Side-chain replacements in a nanobody against a bacterial acyl carrier protein

The target, a bacterial acyl carrier protein: MGEAGREVGGGGLLHEHGGPSGSVGMGGREMRTAEELKELVRQAVGETLRKKDAVLDQQRLGADLGAESIDRIDLTFRLEEAVGKALEDKILFTEPDPTVAELAERLGRMLEKKE

The starting nanobody, numbered sequentially along its chain: QVQLVESGGGLVQAGDSLRLSCAASGRTSSIKFIAWFRQAPGKEREFVAAIILSRGTTYYADSVRGRFTISKDNAKNTVNLRMNSLKSEDTAIYYCAAFFRVRDPYTGSSVRQEYWGQGTQVTVSS

Structure prediction before any mutation:
């Protein structure tokens, strides 16, 4: 029993909520839209920083949301677990301080790389 | 459940090197990452370096980048901080902390939890 494997993403029921036609999502799970990536990042940021209010796309991680280095490390790991792929170590430590939307865009570009 | 013991601190001169070790025991397989923090008298605790255990990815505060190296030794179940080119402003109590997650049973959210060591003093005289 791997102690790490079950803690990914609170409320992560995406796989079991098959829903109607569009969410029978063999293709859907492999491809994420820009809006889906923003929702994923908003959720991860909210959990990491324990925000009670909705996290907004224009908020900067440090300046607006108060993320410190430990929060960014934790957030990187949460995002890796959610997408199932290792992230570049600098995605969250590159200047300037990113907004939630900018982070989602960086994540999308990384996931679309053809390596 | 998890115990952390720091070692390797001491009194050194500016320009010297030290190696700190953080020995983890107990239910260590749940730990996601380990970080070093430091606290000088009268100052807030500050982040120094971290390592994600599953992949070995490392992170550093700007004030120590290029001088300090964090690494893990899986055989000894330790995380080490090699500190080179020490300066008087590096004087502090150095703490290691282990971070893991628990699921909040009411919200389903994954919440960060942590254990801290007792700290080891590093004093750099000029």
């Amino acid at each position: 029993m791997g102690e790490a494997g079950r803690e990914v993403g609170g409320g992560g029921l995406l796989h079991e909520h098959g829903g109607p036609s569009g969410s029978v999502g063999m293709g859907g799970r492999e491809m994420r839209t820009a809006e889906e990536l923003k929702e994923l990042v908003r959720q991860a940021v909210g959990e990491t920083l324990r925000k009670k209010d909705a996290v907004l796309d224009q908020q900067r991680l440090g300046a607006d949301l108060g993320a410190e280095s430990i929060d960014r490390i934790d957030l990187t790991f949460r995002l890796e677990e959610a997408v199932g792929k290792a992230l570049e170590d600098k995605i969250l430590f590159t200047e300037p301080d990113p907004t939630v939307a900018e982070l989602a865009e960086r994540l999308g570009r990384m996931l679309e790389k053809k390596e | 459940q998890v115990q952390l013991v720091e070692s390797g601190g001491g009194l050194v001169q500016a320009g010297d090197s030290l190696r700190l070790s953080c020995a983890a025991s107990g239910r260590t397989s749940s730990i996601k990452f380990i970080a070093w923090f430091r606290q000088a008298p009268g100052k807030e605790r500050e982040f120094v370096a971290a390592i994600i255990l599953s992949r070995g990815t490392t992170y550093y505060a700007d004030s120590v980048r290029g001088r300090f190296t964090i690494s893990k030794d899986n055989a000894k179940n330790t995380v080490n901080l090699r500190m080179n080119s020490l300066k008087s402003e590096d004087t502090a109590i150095y703490y290691c902390a282990a971070f893991f997650r628990v699921r909040d049973p009411y919200t389903g959210s994954s919440v960060r939890q942590e254990y801290w060591g007792q700290g080891t003093q590093v004093t750099v005289s000029s």

However plausible they look, the structures and binding effects below are computed, not measured.

The first mutant combines I52T in CDR2 with G108N in CDR3, and computed binding is essentially unchanged. The binder's Ile52 only grazes the target's Ile73, whereas the smaller threonine rests against Phe77 in a shifted pose. Asn108 brushes the target's Glu47, where glycine has no lasting contact. The starting design remains the incumbent, the best so far and the basis for the next mutant.

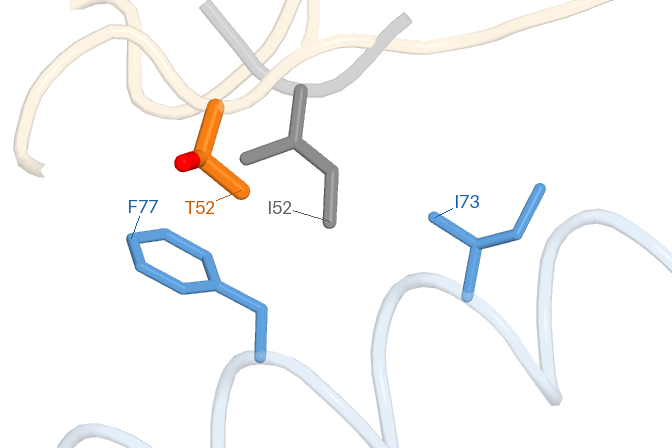
I52T near the target's Ile73 and Phe77, with the old side chain in gray, the new one in orange and target residues in blue. Throughout, dashed lines are the polar contacts of just the one model drawn; the text counts only contacts that most of the models share.

Two CDR3 replacements, F99N and R112F, are predicted to diminish binding sharply. In the incumbent, Phe99 lies against the target's Ile70, while Arg112 forms salt bridges with Asp71 and Asp74 and a backbone hydrogen bond with Arg50. The mutant has no reliable pose and is dropped. Making a hydrophobic contact polar and leaving two aspartates without their positive partner could each be costly.

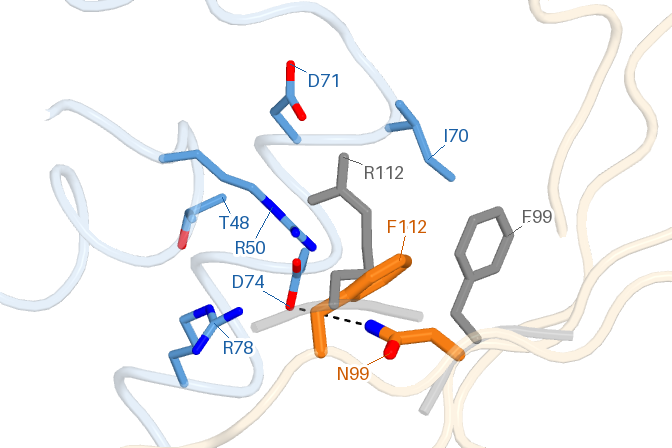
R112F and F99N with the target's Arg50, Ile70, Asp71 and Asp74.

With F33Y in CDR1 and R101G in CDR3, computed binding goes down steeply. The incumbent's Phe33 sits on the target's Ile70, Ile73 and Asp74. Its Arg101 pairs with Asp74 and Glu81 and leans on Arg78 despite their like charges. Glycine cannot form those salt bridges, and tyrosine adds a hydroxyl near hydrophobic surface. No trustworthy pose emerges to separate these explanations, and the incumbent stays.

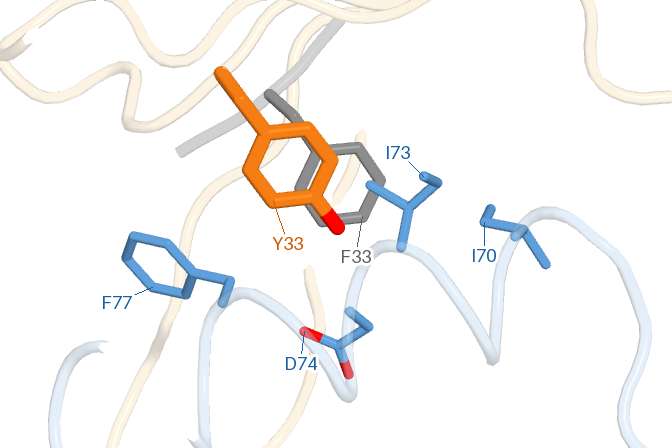
F33Y beside the target's Ile70, Ile73, Asp74 and Phe77.

Pairing S29N in CDR1 with S109K in CDR3 is expected to hurt. Position 29 makes no steady contact either way. Ser109 rests on the target's Glu47, but lysine loses that contact instead of forming a salt bridge. As the pose shifts, the binder's Ser110 loses its backbone hydrogen bond to the target's Arg78, and its Arg112 sits near the like charge of Arg50. A nearby acid evidently does not guarantee lysine a partner, and neither replacement is kept.

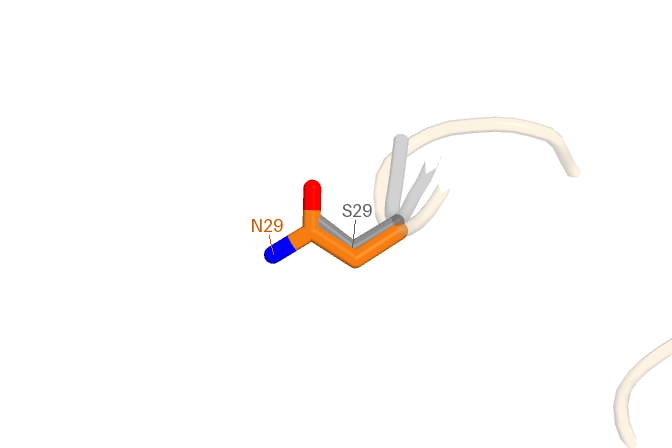
S29N, with the old binder laid onto the new pose and no target residue close enough to draw.

A35T in CDR1 and S110N in CDR3 together leave predicted binding about level. Thr35, like alanine, just reaches the target's Ile70. Asn110 keeps the backbone hydrogen bond to the target's Arg78 and adds one to Glu47. The pose also shifts, letting the binder's Tyr59 hydrogen-bond to Glu80 and its Val111 meet Arg50. These extra contacts bring no clear advantage, so the incumbent holds.

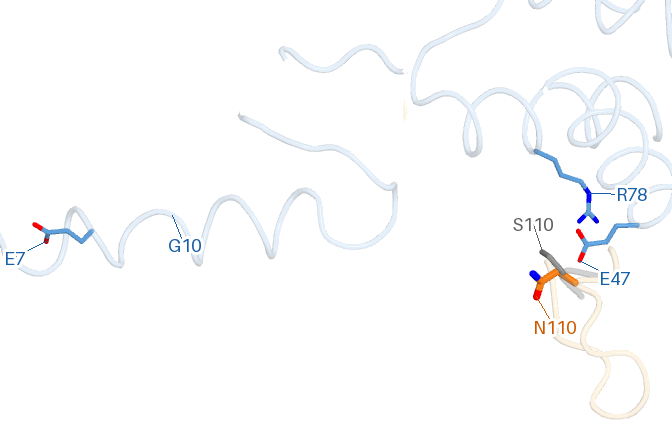
S110N with the target's Glu47 and Arg78.

The CDR3 pair F99W and R101I is computed to be unfavorable. Tryptophan still covers the target's Ile70. Isoleucine lies against the target's Phe77 and Arg78 but gives up arginine's salt bridges to Asp74 and Glu81. In the altered pose, the binder's Arg55 reaches Glu80 and its Arg112 bonds to the backbone of Thr48. These gains probably cannot repay the lost charge pairing, though the larger ring may also contribute. The mutant is set aside.

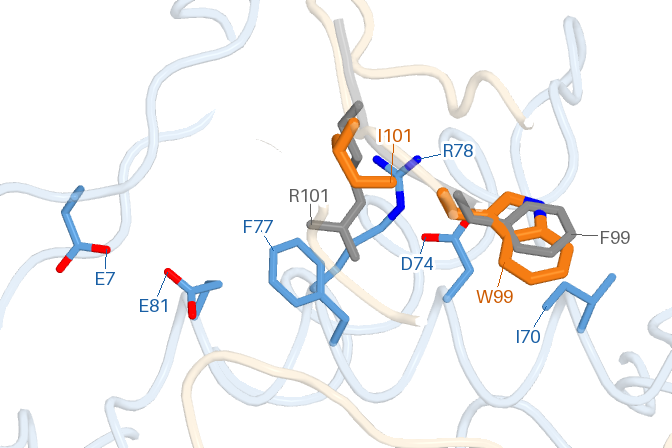
R101I and F99W with the target's Ile70, Asp74, Phe77, Arg78 and Glu81.

Computed binding goes down with A50S in CDR2 and F99L in CDR3. Position 50 still skims the target's Ile73, and leucine still meets Ile70, but their neighbors rearrange. The binder's Phe33 leaves Ile70 and picks up Phe77, its framework Phe47 trades Ser69 for Phe93, and its Tyr59 loses Ile73. Its Thr57 gains Ala86. The hydrophobic cluster may depend on side-chain shape as well as greasiness. The incumbent is retained.

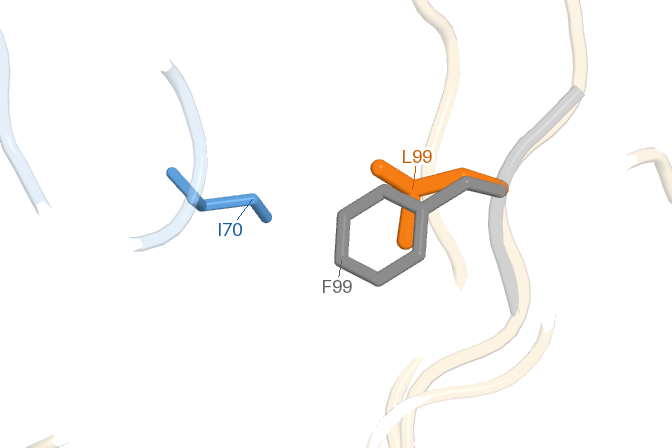
F99L beside the target's Ile70, with the old binder laid onto the new pose.

The mutant carrying F33W and R112V is expected to hurt binding badly. Tryptophan puts a bulkier ring where the binder's Phe33 meets the target's Ile70, Ile73 and Asp74. Valine is too short and too nonpolar to take over Arg112's salt bridges to Asp71 and Asp74. With no dependable pose, crowding and lost charge both remain possible causes, and the mutant is discarded.

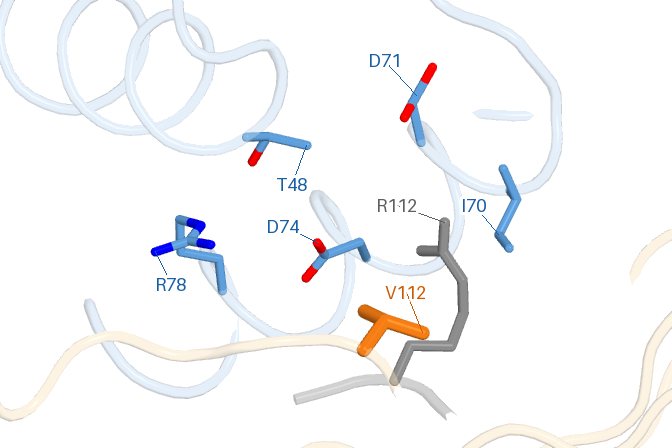
R112V with the target's Ile70, Asp71, Asp74 and Arg78.

Combining K32L in CDR1 with E114D in CDR3 is predicted to boost binding. Both lysine and leucine lie on the target's Phe77, but leucine offers the ring a hydrophobic surface with no charge to accommodate. Position 114 has no steady target contact before or after. The pose adjusts, bringing the binder's Val111 against the target's Arg50. Leucine is the more obvious explanation, although Asp114 could act through loop shape. This mutant becomes the incumbent.

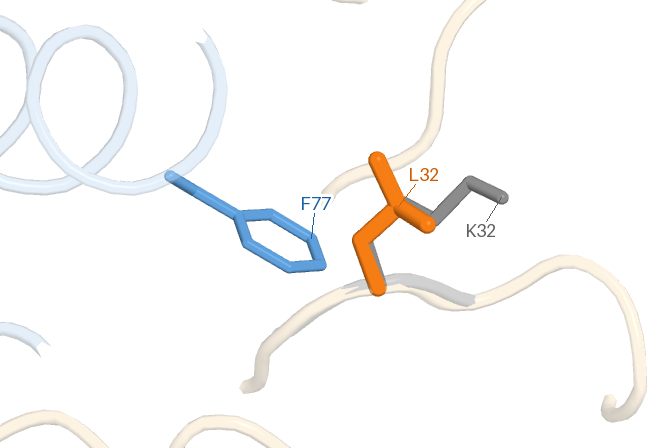
K32L beside the target's Phe77, with the old binder laid onto the new pose.

When F33R is joined by Y59F in CDR2, computed binding goes down heavily. Arginine brings a charge to the binder position facing the target's Ile70 and Ile73, even if Asp74 is also close. Phenylalanine removes the hydroxyl from Tyr59, which contacts the target's Val8, Ile73 and Asp89. The first change looks more disruptive, but no credible pose is available to confirm this. The incumbent stands.

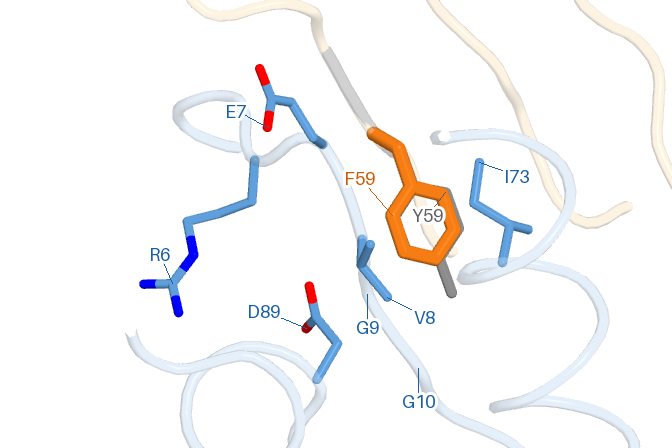
Y59F with the target's Val8, Ile73 and Asp89, the mutant laid onto the earlier design's pose.

Y59M with S109L is computed to be unfavorable. Methionine keeps tyrosine's contacts with the target's Ile73 and Asp89 and exchanges Val8 for Thr76. Leucine, like serine in this incumbent, hardly reaches the target's Glu47. The pose moves, and the binder's Arg55 in CDR2 abandons a salt bridge with Glu80 for contacts with Gly84 and Lys85, while its Ala50 settles onto Ile73. The flat tyrosine ring may position CDR2 better than a flexible chain does. The pair is not adopted.

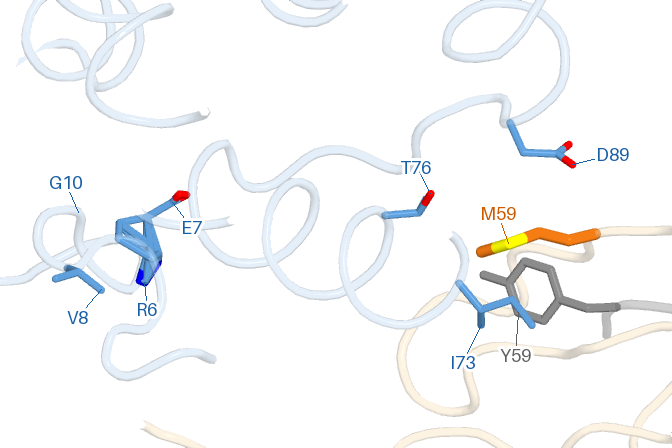
Y59M with the target's Val8, Ile73, Thr76 and Asp89.

Next, S109L is paired with S110T, a combination expected to help. Where Ser109 only brushes the target's Glu47, leucine now nestles against Glu47 and Arg50, whose side chains offer nonpolar stems beneath their charged tips. Thr110 keeps the backbone hydrogen bond to the target's Arg78 and adds one to Glu47, and the shifted pose puts the binder's Thr107 against Lys52. Since S109L also appears in the previous mutant, its value seems to depend on its company. Both replacements enter the incumbent.

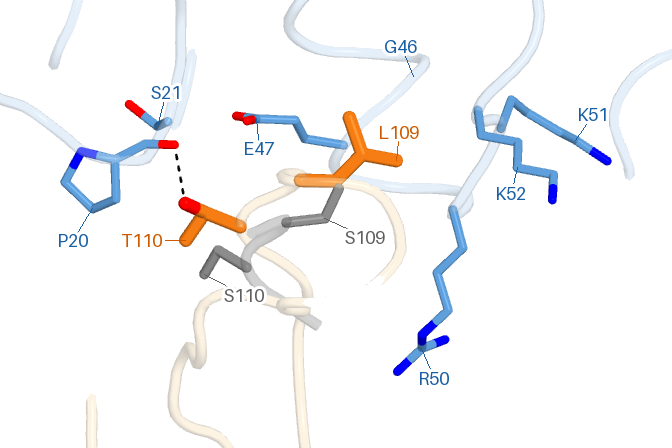
S110T and S109L with the target's Glu47, Arg50 and Lys52.

R101L and Q113E, both in CDR3, are predicted to diminish binding. Leucine contacts the target's Phe77 and Arg78 and makes a backbone hydrogen bond with Gly9, but arginine's salt bridges to Asp74 and Glu81 disappear. Glu113 loses glutamine's faint contact with the target's Arg50. In the new pose, the binder's Arg55 pairs with Glu81, while its Phe33 loses Asp74 and its Thr107 loses Lys52. Hydrophobic contact again seems a poor substitute for charge at 101, and the incumbent is kept.

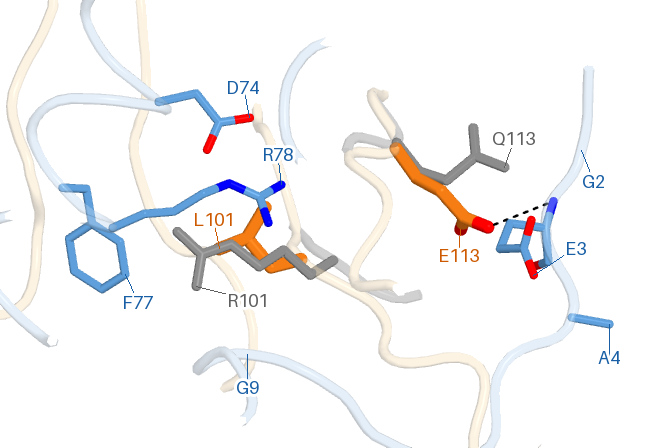
R101L and Q113E with the target's Gly9, Asp74, Phe77 and Arg78, the old binder laid onto the new pose.

A mutant with I34M in CDR1 and A50G in CDR2 is expected to hurt. Neither residue at 34 has steady target contact, and glycine loses alanine's light touch on the target's Ile73. The pose shifts, but so small a contact change explains little. Altered packing or flexibility within the nanobody may be responsible. Neither replacement is carried forward.

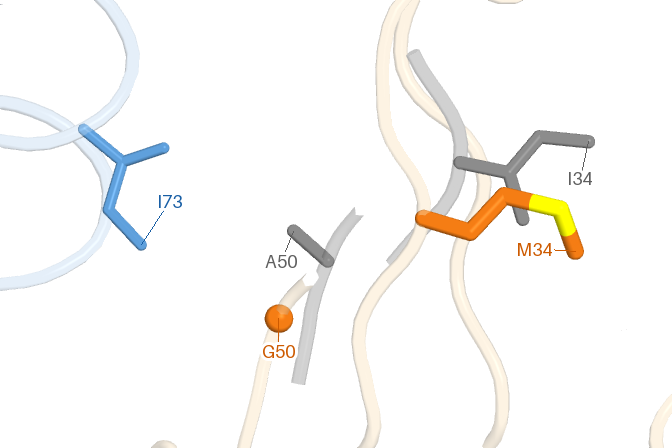
A50G and I34M with the target's Ile73.

Bringing I34M and R101L together is computed to be strongly unfavorable. Met34 again stays clear of the target. Leu101 meets the target's Leu14, Phe77 and Arg78, at the cost of the salt bridges to Asp74 and Glu81. Once more the binder's Arg55 takes up Glu81 and its Thr107 loses Lys52. The drop exceeds that of either earlier mutant sharing one of these replacements, suggesting that both contribute. The incumbent remains.

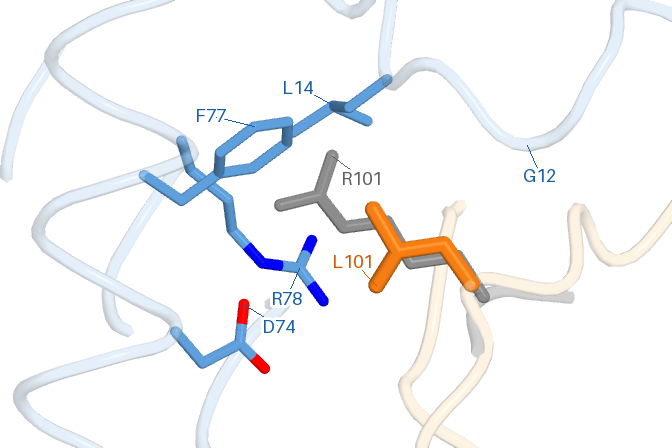
R101L with the target's Leu14, Asp74, Phe77 and Arg78, the old binder laid onto the new pose.

The best design overall carries K32L, S109L, S110T and E114D. It has a confidently modelled interface and is predicted to bind far better than the starting nanobody.

Its sequence: QVQLVESGGGLVQAGDSLRLSCAASGRTSSILFIAWFRQAPGKEREFVAAIILSRGTTYYADSVRGRFTISKDNAKNTVNLRMNSLKSEDTAIYYCAAFFRVRDPYTGLTVRQDYWGQGTQVTVSS

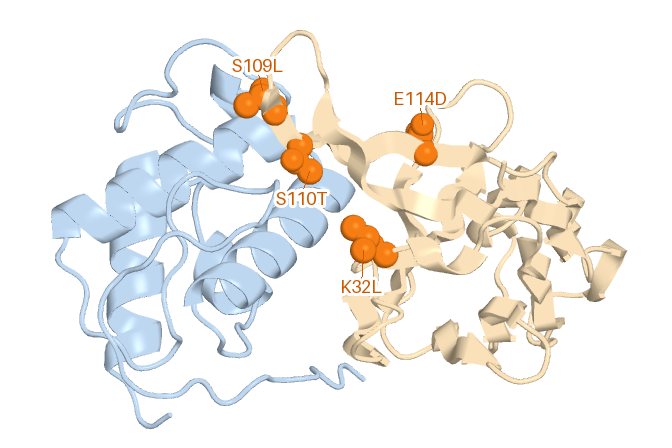
The final complex, with the target in pale blue, the binder in pale orange and side chains that differ from the start as orange spheres.

For this target, the predictions favor aromatic cover over the helical patch around Ile70 and Ile73, supplied by the binder's Phe33, Phe37, Phe47, Tyr59 and Phe99. They also favor long, positive side chains beside it: Arg112 for the target's Asp71 and Asp74, Arg101 for Asp74 and Glu81, and Arg55 for Glu80.

The predicted gains come around this core. Leu109 and Thr110 are favored as a pair, with the binder's Thr107 and Val111 completing the contact along the target's Glu47, Arg50 and Lys52. Leu32 and Asp114 are also favored together, though neither is among the final model's main contacts.

The predictions argue against removing the charge at binder positions 101 or 112, reshaping the rings at 33, 59 or 99, or placing lysine at 109. Mutants containing Met34 also fare worse, although it lies away from the interface. Because every replacement comes with a partner, these preferences are inferences, best supported where several different mutants agree.